Student: The target is SH3 domain-binding glutamic acid-rich-like protein, with this sequence: MVIKVYFSSVTGIPEVNSRQKLLYSILETKQIKYAIVDVSQDSNKDEKEYMIKYATQSGGTKSQPNPEVPFTPQIFNDGVYCGDYNSFEVANELGTLKEFLKING

The starting binder is an antibody Fv, numbered sequentially along each chain: VH: QVQLVQSGAEVKKPGASVKVSCKASGYTFTRHWLGWFRQAPGQGLEWIGDILVKPNLTNYNEIFKGKATMTADTSTNTAYMELSSLRSEDTAVYYCSRLDPDLFYDYWGQGTLVTVSS VL: DIQMTQRPDSLSASVGDRVTMSCKSSQSLYLSNKNKNFLTWYQQKPGQPPKLLIYWASNRASGVPDRFSGSGSGTDFTFTISSLQPEDIATYYCQNLLDDPETFGQGTKVEIK

Co-folded model of the target and the binder:
């Protein structure tokens, strides 16, 4: 089981930057093991293409609710899509993060 | 109680480097972002960058890229910030601070004065 | 980069006075996921590190006296000391926490007349 977080170190959108810091803080607080992929790096081009293909939630913001390319962060477990930051935050607030991350099941 | 204790004042010549330390206690060092800041005499505060210790994830202010290097040692709960190619303009007090998971800096080190003079 | 502009640069007031200062950001600091503005206020006295007073624009940090408050949203923020005390002589800074670099305002210095 490998939780994988796709993120961008170069976002150009302030809301995405803060969402990414919040995501990592939550994962560390909950002691969830994860790997990270910086999709802004050329060496991760194949991983970025995978994220774009399978991330069905846009990660949209109020000003850009439907971006052409999914906004980071996007979360996968063993290659299976879990969701965007919006869904992650809802699951965390509801105490259903284990189900969202598909842990044990 | 959360404490961040920084290394003592340094006097350096132009062209040298300095490594400032920030020893954390009273919280789980590996689970929090830790920010680095500077404040030149009589001036405001500048954010240098931050580090999330466990995954060793770093963000740098563009003006400090190539100048500052942030690292951490989990065995001693100590963060480090190294400044290279020092200039007189780098004379400042340097601070470390813990970032709360909800993104605000709640605890600060006492500061480390770095003086760069010929 | 998000620019942070504080007004005034300095002020003098008497003990017991209401003190108000502003902080304006060049871009909105609002994050819809949290329904919060990621703007922080600090107090800094000479020779000391900054002390956190207000986070999320309006939330008072633990142990901070009730006379300190923050308000505003988007790009316009206000910090208020409802009844100035002698120990409140300091410089007050705002900081953007929404985006990198996490920029500060230039500060507002508060003095007693």
């Amino acid at each position: 089981m490998v939780i994988k977080v796709y993120f961008s170190s170069v976002t150009g959108i302030p809301e995405v930057n803060s969402r990414q810091k919040l995501l990592y803080s939550i994962l560390e607080t909950k002691q969830i093991k994860y790997a990270i992929v910086d999709v802004s790096q050329d060496s991760n081009k194949d991983e970025k293409e995978y994220m774009i293909k399978y991330a069905t939630q846009s990660g949209g913001t109020k000003s850009q609710p439907n971006p052409e390319v999914p906004f980071t962060p996007q979360i996968f477990n063993d290659g299976v899509y879990c969701g965007d930051y919006n869904s992650f935050e809802v699951a965390n607030e509801l105490g259903t993060l284990k189900e969202f991350l598909k842990i044990n099941g | 109680q959360v404490q961040l204790v920084q290394s003592g004042a340094e006097v350096k010549k132009p062209g040298a480097s300095v490594k400032v330390s920030c020893k954390a206690s009273g919280y789980t060092f590996t689970r929090h972002w830790l920010g680095w800041f500077r404040q030149a005499p009589g001036q405001g505060l500048e954010w240098i960058g931050d580090i999330l210790v466990k995954p060793n994830l770093t963000n740098y202010n563009e003006i400090f890229k190539g100048k500052a290097t942030m690292t951490a040692d989990t065995s001693t709960n100590t963060a480090y910030m190294e400044l290279s190619s020092l200039r007189s303009e780098d004379t400042a007090v340097y601070y470390c601070s813990r970032l709360d998971p909800d993104l605000f800096y709640d605890y600060w080190g006492q500061g480390t004065l770095v003086t760069v003079s010929s | 980069d998000i620019q942070m502009t504080q007004r005034p640069d300095s002020l003098s007031a008497s003990v017991g006075d209401r003190v108000t200062m502003s902080c304006k950001s060049s871009q909105s600091l609002y994050l819809s996921n949290k329904n919060k503005n990621f703007l922080t206020w600090y107090q800094q006295k000479p020779g000391q590190p900054p002390k956190l007073l207000i986070y999320w624009a309006s939330n008072r940090a633990s142990g901070v006296p009730d006379r300190f408050s923050g308000s505003g949203s988007g790009t316009d923020f206000t910090f208020t000391i409802s009844s100035l005390q002698p120990e409140d002589i300091a410089t007050y800074y705002c900081q953007n926490l929404l985006d990198d670099p996490e920029t500060f305002g230039q500060g507002t210095k508060v003095e007693i007349k």

Where does it sit?

Tutor: Mainly along the target's helix from Pro14 to Thr29, reaching nearby strands and another helix bearing Tyr85, Asn86 and Glu89. Heavy-chain residues carry H:, light-chain residues L:, and target residues no prefix. All structures, and all verdicts on binding, are computed rather than measured. Each trial is compared with the template, the best design so far.

Student: What do H:W33F and L:D100S together do to affinity?

Tutor: They raise predicted affinity, and both enter the template. In CDR-H1, H:Phe33 packs against Lys21 and Tyr24 as tryptophan did, so a smaller ring seems sufficient. In CDR-L3, L:Ser100 gives up aspartate's hydrogen bond to Asn17 and salt bridge to Lys21. The contacts don't explain the gain.

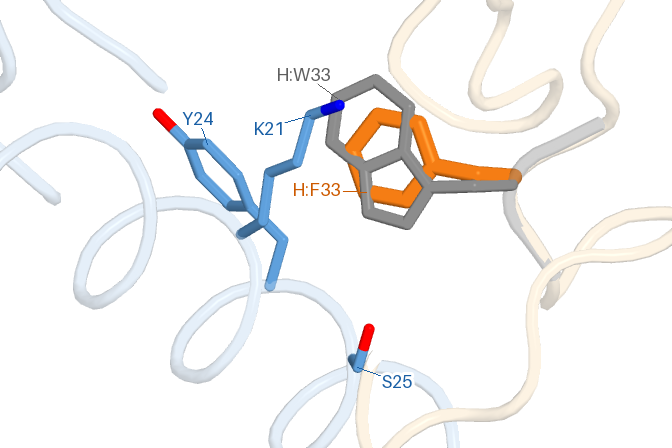
H:W33F beside Lys21, Tyr24 and Ser25, with the old side chain gray, the new one orange and target residues blue. Dashes in these pictures mark polar contacts in a single prediction; some don't hold up in repeat predictions, and the text doesn't count them.

Student: Judge L:L31V: does binding drop?

Tutor: Yes, predicted binding drops sharply. This CDR-L1 leucine packs against Glu15, whereas valine only grazes Glu15 and Ser18. Nearby, L:Asn33 loses Arg19 and Tyr85. Valine may be too short to seat the loop.

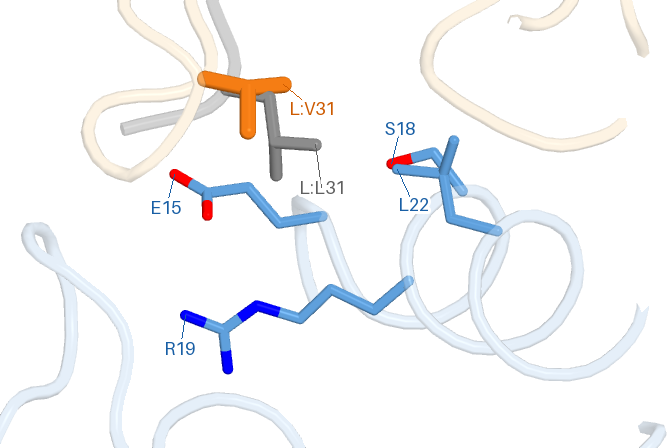
L:L31V with Glu15, Ser18, Arg19 and Leu22.

Student: Will H:L57W with H:P101Q bind worse?

Tutor: Yes, worse in the prediction. In CDR-H2, leucine lies against Phe7, Tyr24 and Ile36; tryptophan trades Ile36 for polar Gln20, perhaps fitting that hydrophobic patch less well. In CDR-H3, glutamine improves on proline's faint contacts, packing against Ser25 and hydrogen-bonding to Thr29, yet the pair loses.

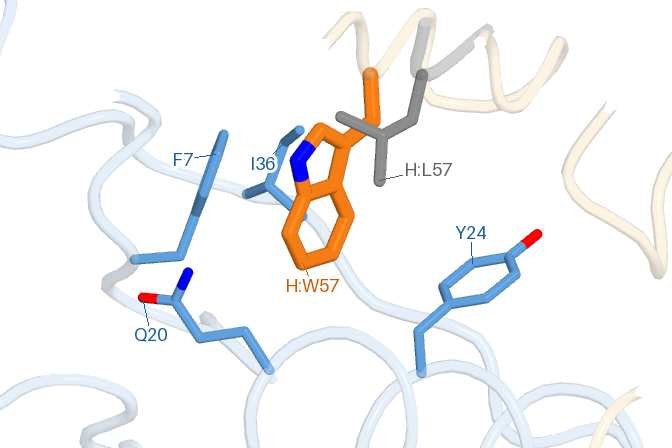
H:L57W with Phe7, Gln20, Tyr24 and Ile36.

Student: Do H:K54S and H:L103Y make a stronger partner?

Tutor: No, a weaker one is predicted. In CDR-H2, serine replaces lysine's packing on Glu28 with a hydrogen bond, removing a positive charge beside that acid. In CDR-H3, tyrosine keeps leucine's contacts with Ser18, Lys21 and Leu22, but may suit them less well. Either mutation could be responsible.

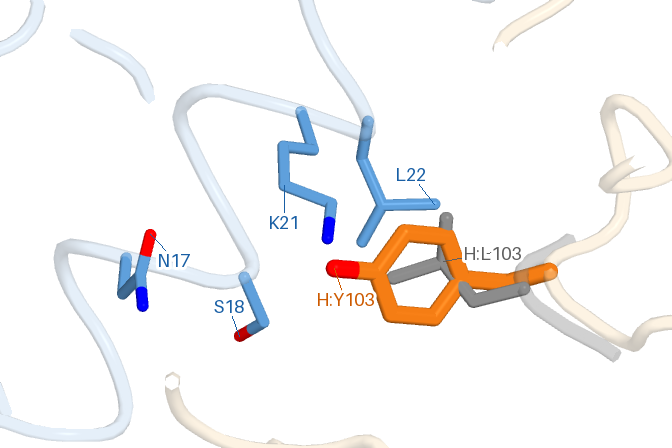
H:L103Y with Asn17, Ser18, Lys21 and Leu22.

Student: How do H:K54N and L:L31K affect affinity?

Tutor: Predicted affinity holds steady, so the template stays. H:Asn54 lets go of Glu28, while L:Lys31 leaves Glu15 to pack against Leu22 and form a salt bridge with Glu89. The whole pose shifts, and gains may offset losses.

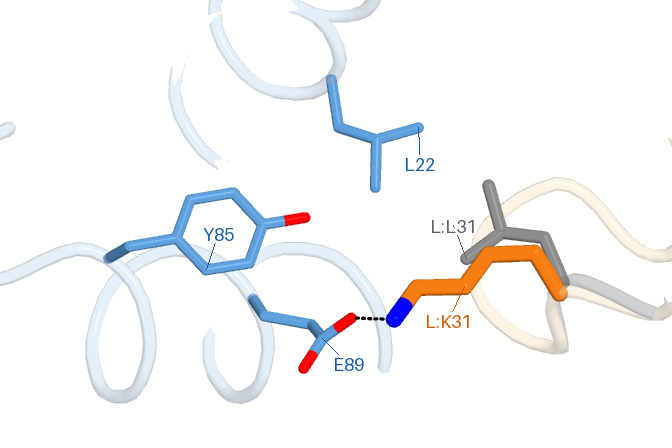
L:L31K with Leu22, Tyr85 and Glu89, the old binder laid onto the new pose.

Student: Does binding drop with H:L57Y and L:N33M?

Tutor: Yes, it is expected to drop. H:Tyr57 keeps Phe7 and Tyr24 but loses Ile36. In CDR-L1, asparagine hydrogen-bonds to Arg19, Asn86 and Glu89; methionine only packs against Tyr85, Asn86 and Glu89, plausibly leaving polar groups without partners.

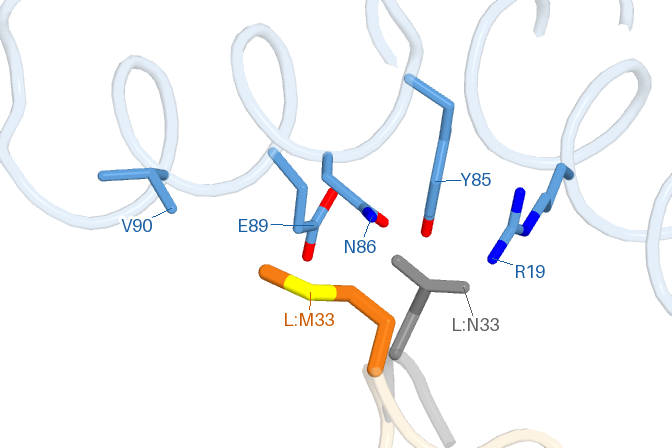
L:N33M with Arg19, Tyr85, Asn86, Glu89 and Val90.

Student: Is the variant with H:F33G and L:L98M going to bind worse?

Tutor: Yes, far worse, by prediction. Glycine has no side chain to cover Lys21 and Tyr24. In CDR-L3, methionine keeps leucine's Pro14 contact and adds Glu15. The missing ring is the likelier cause, though it isn't tested alone.

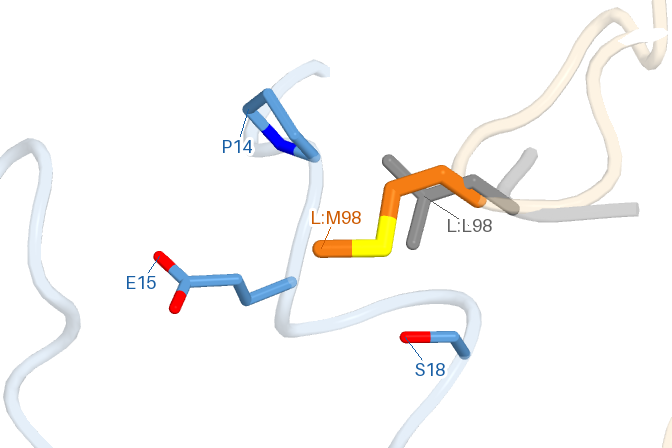
L:L98M with Pro14, Glu15 and Ser18.

Student: Would H:L103W with L:D99L give the target a stronger partner?

Tutor: No, a far weaker one is predicted. The template has H:Leu103 against Ser18, Lys21 and Leu22, and L:Asp99 of CDR-L3 against Pro14. The variant finds no reliable placement, so its contacts can't be read. Tryptophan might crowd the helix.

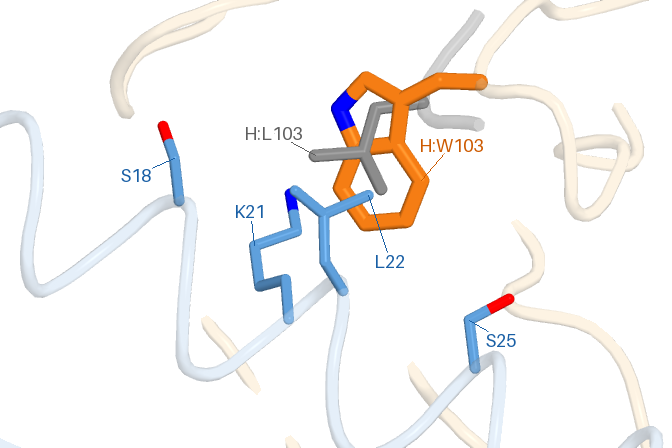
H:L103W with Ser18, Lys21, Leu22 and Ser25.

Student: What do H:L57V and L:L98F do?

Tutor: They lower computed affinity. H:Val57 retains all of leucine's partners. L:Phe98 keeps Pro14 and adds Glu15 and a backbone hydrogen bond to Ser18, while L:Asp99 loses Pro14 and L:Asn33 its bond to Glu89. These contacts single out neither mutation.

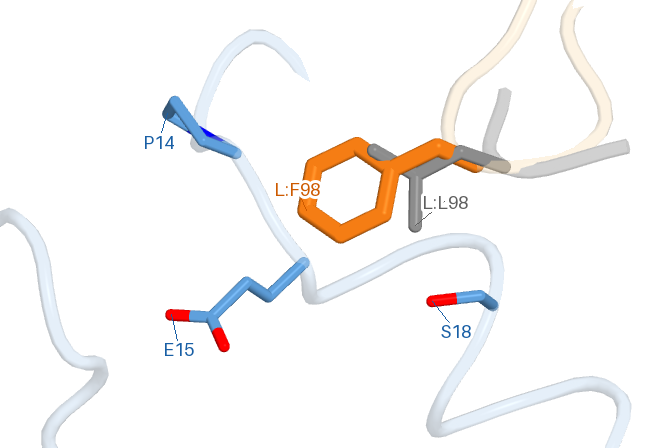
L:L98F with Pro14, Glu15 and Ser18.

Student: Judge H:D102I with L:F38E: does binding fall?

Tutor: No, predicted binding holds steady, and neither is kept. CDR-H3 position 102 only brushes Leu22 before and after. CDR-L1 position 38 goes from grazing Leu22 to grazing Ser18. Such marginal contact may explain why large chemical changes are tolerated.

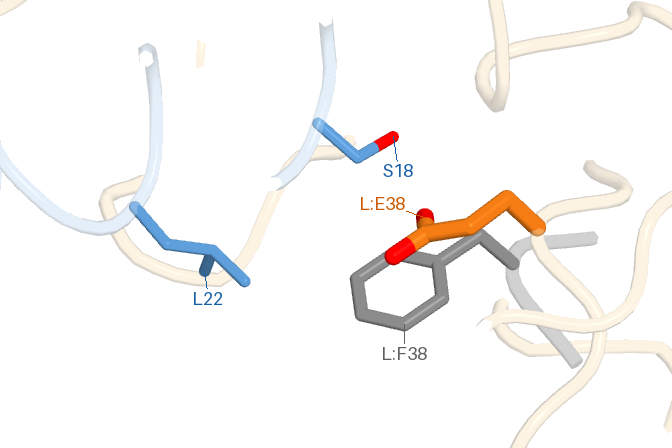
L:F38E with Ser18 and Leu22.

Student: Will H:L103H bind worse?

Tutor: Yes, it is modelled as worse. Histidine meets the same Ser18, Lys21 and Leu22, while L:Asn33 loses its bond to Glu89 and L:Leu98 loses Pro14. With the tyrosine and tryptophan trials, this lone mutation suggests that the spot prefers an aliphatic side chain to a flat ring.

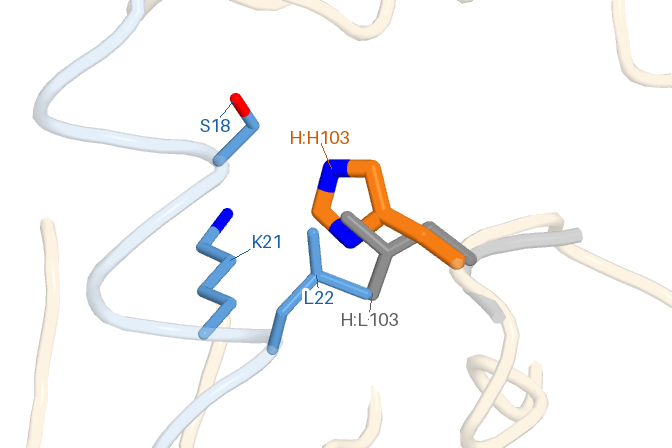
H:L103H with Ser18, Lys21 and Leu22.

Student: Does H:P55A make a stronger partner?

Tutor: Yes, a stronger one is predicted, and it joins the template. This CDR-H2 proline packs against Tyr34 and Ile36; alanine keeps only Tyr34. The contacts don't explain the gain, though removing proline's ring might let the loop settle more comfortably.

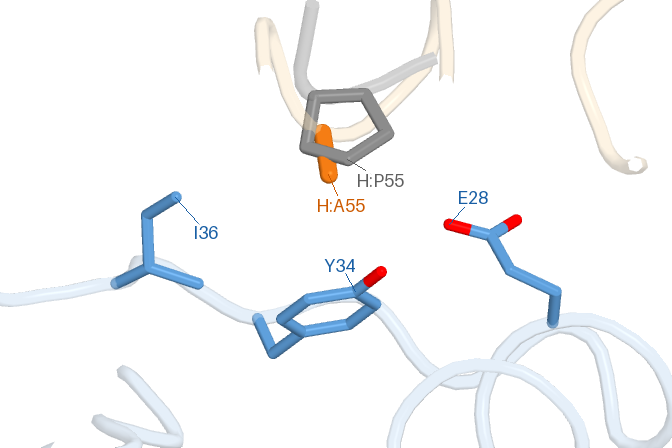
H:P55A with Glu28, Tyr34 and Ile36.

Student: What happens to affinity with L:Q27I and L:L31S?

Tutor: It falls in the prediction. In CDR-L1, isoleucine packs against Pro14, which glutamine only skimmed, but L:Ile2 and L:Leu98 lose that proline. L:Ser31 scarcely reaches Glu15. As with valine, a short side chain here may be the problem.

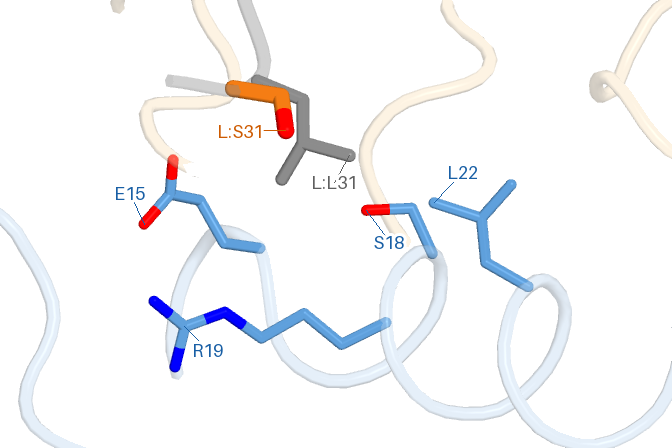
L:L31S with Glu15, Ser18, Arg19 and Leu22.

Student: Does binding drop with H:L52M and L:N33W?

Tutor: Yes, predicted binding drops steeply. In CDR-H2, methionine keeps leucine's Tyr24 contact but loses Glu28. L:Trp33 only packs against Glu89, giving up Tyr85 and all of asparagine's hydrogen bonds. A bulky ring seems ill suited to this polar cluster, though both mutations may contribute.

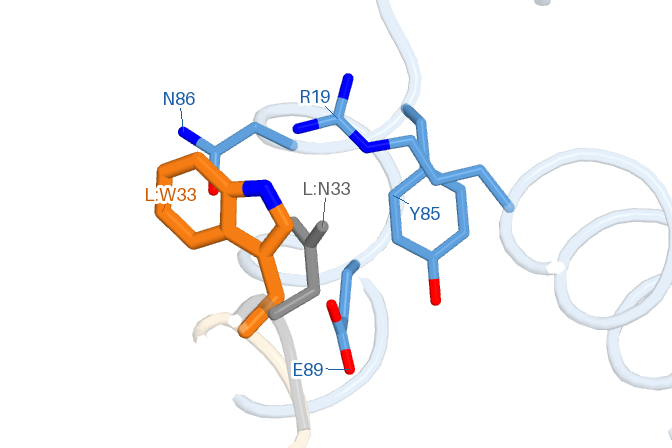
L:N33W with Arg19, Tyr85, Asn86 and Glu89.

Student: Are H:T28S and L:N33D going to bind worse?

Tutor: No, better, as computed, and both enter the template. CDR-H1 position 28 makes no lasting contact either way. L:Asp33 loses the bond to Glu89 but keeps Tyr85 and Asn86, and turns the Arg19 hydrogen bond into a salt bridge. That charge pairing is a plausible cause, although it isn't isolated.

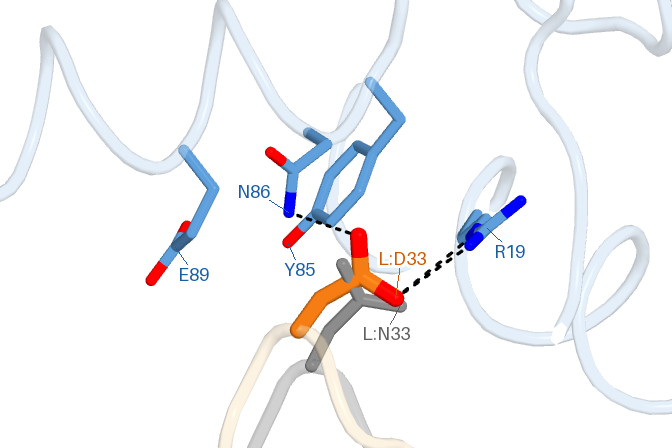
L:N33D with Arg19, Tyr85, Asn86 and Glu89.

Student: Do L:L98I and L:D99L make a stronger partner?

Tutor: No, an equivalent one is predicted, so neither is kept. L:Ile98 retains Pro14 and a backbone hydrogen bond to Asn17 but loses Ser18. L:Leu99 adds Gly12 and Asn17 to aspartate's Pro14 contact. Its tolerance here hints that H:Trp103 caused the earlier loss of a reliable pose.

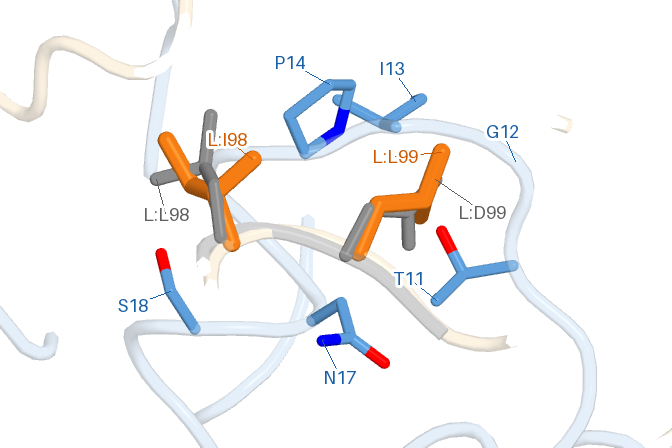
L:L98I and L:D99L with Thr11, Gly12, Ile13, Pro14, Asn17 and Ser18.

Student: Which design is best overall?

Tutor: The one carrying H:T28S, H:W33F, H:P55A, L:N33D and L:D100S. It has a confidently modelled interface and is predicted to bind far better than the start: VH: QVQLVQSGAEVKKPGASVKVSCKASGYSFTRHFLGWFRQAPGQGLEWIGDILVKANLTNYNEIFKGKATMTADTSTNTAYMELSSLRSEDTAVYYCSRLDPDLFYDYWGQGTLVTVSS VL: DIQMTQRPDSLSASVGDRVTMSCKSSQSLYLSDKNKNFLTWYQQKPGQPPKLLIYWASNRASGVPDRFSGSGSGTDFTFTISSLQPEDIATYYCQNLLDSPETFGQGTKVEIK

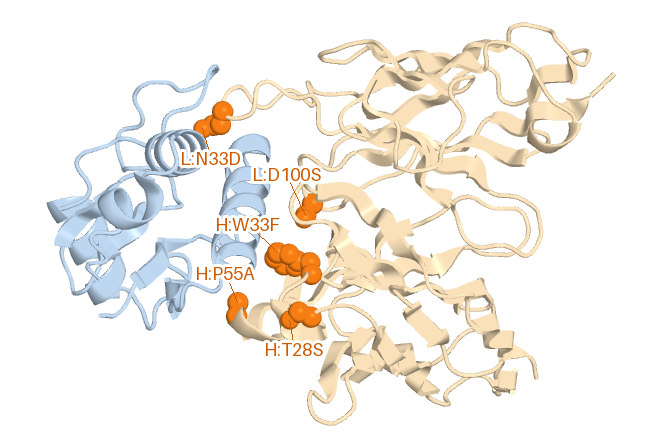
The final complex, with the target pale blue, the binder pale orange and side chains that differ from the start as orange spheres.

Student: So what does this target want from a binder?

Tutor: The predictions favor hydrophobic packing along the helix, with charged partners around it. That means a ring at H:Phe33 over Lys21 and Tyr24, H:Leu103 against Ser18, Lys21 and Leu22, H:Leu52 and H:Leu57 by Tyr24, and a small H:Ala55 at Tyr34. In the light chain, they favor L:Leu31 reaching Glu15, L:Leu98 on Pro14, and a short acidic L:Asp33 facing Arg19. L:Lys34 pairs with Glu89, and H:Asp50 and L:Glu102 with Lys21, though these three are never varied.

They disfavor rings in place of H:Leu103 or H:Leu57, short side chains replacing L:Leu31, bulky hydrophobic ones replacing L:Asp33, and glycine replacing H:Phe33. Only H:P55A, H:L103H and L:L31V are tested alone, so the other preferences are inferred from pairs.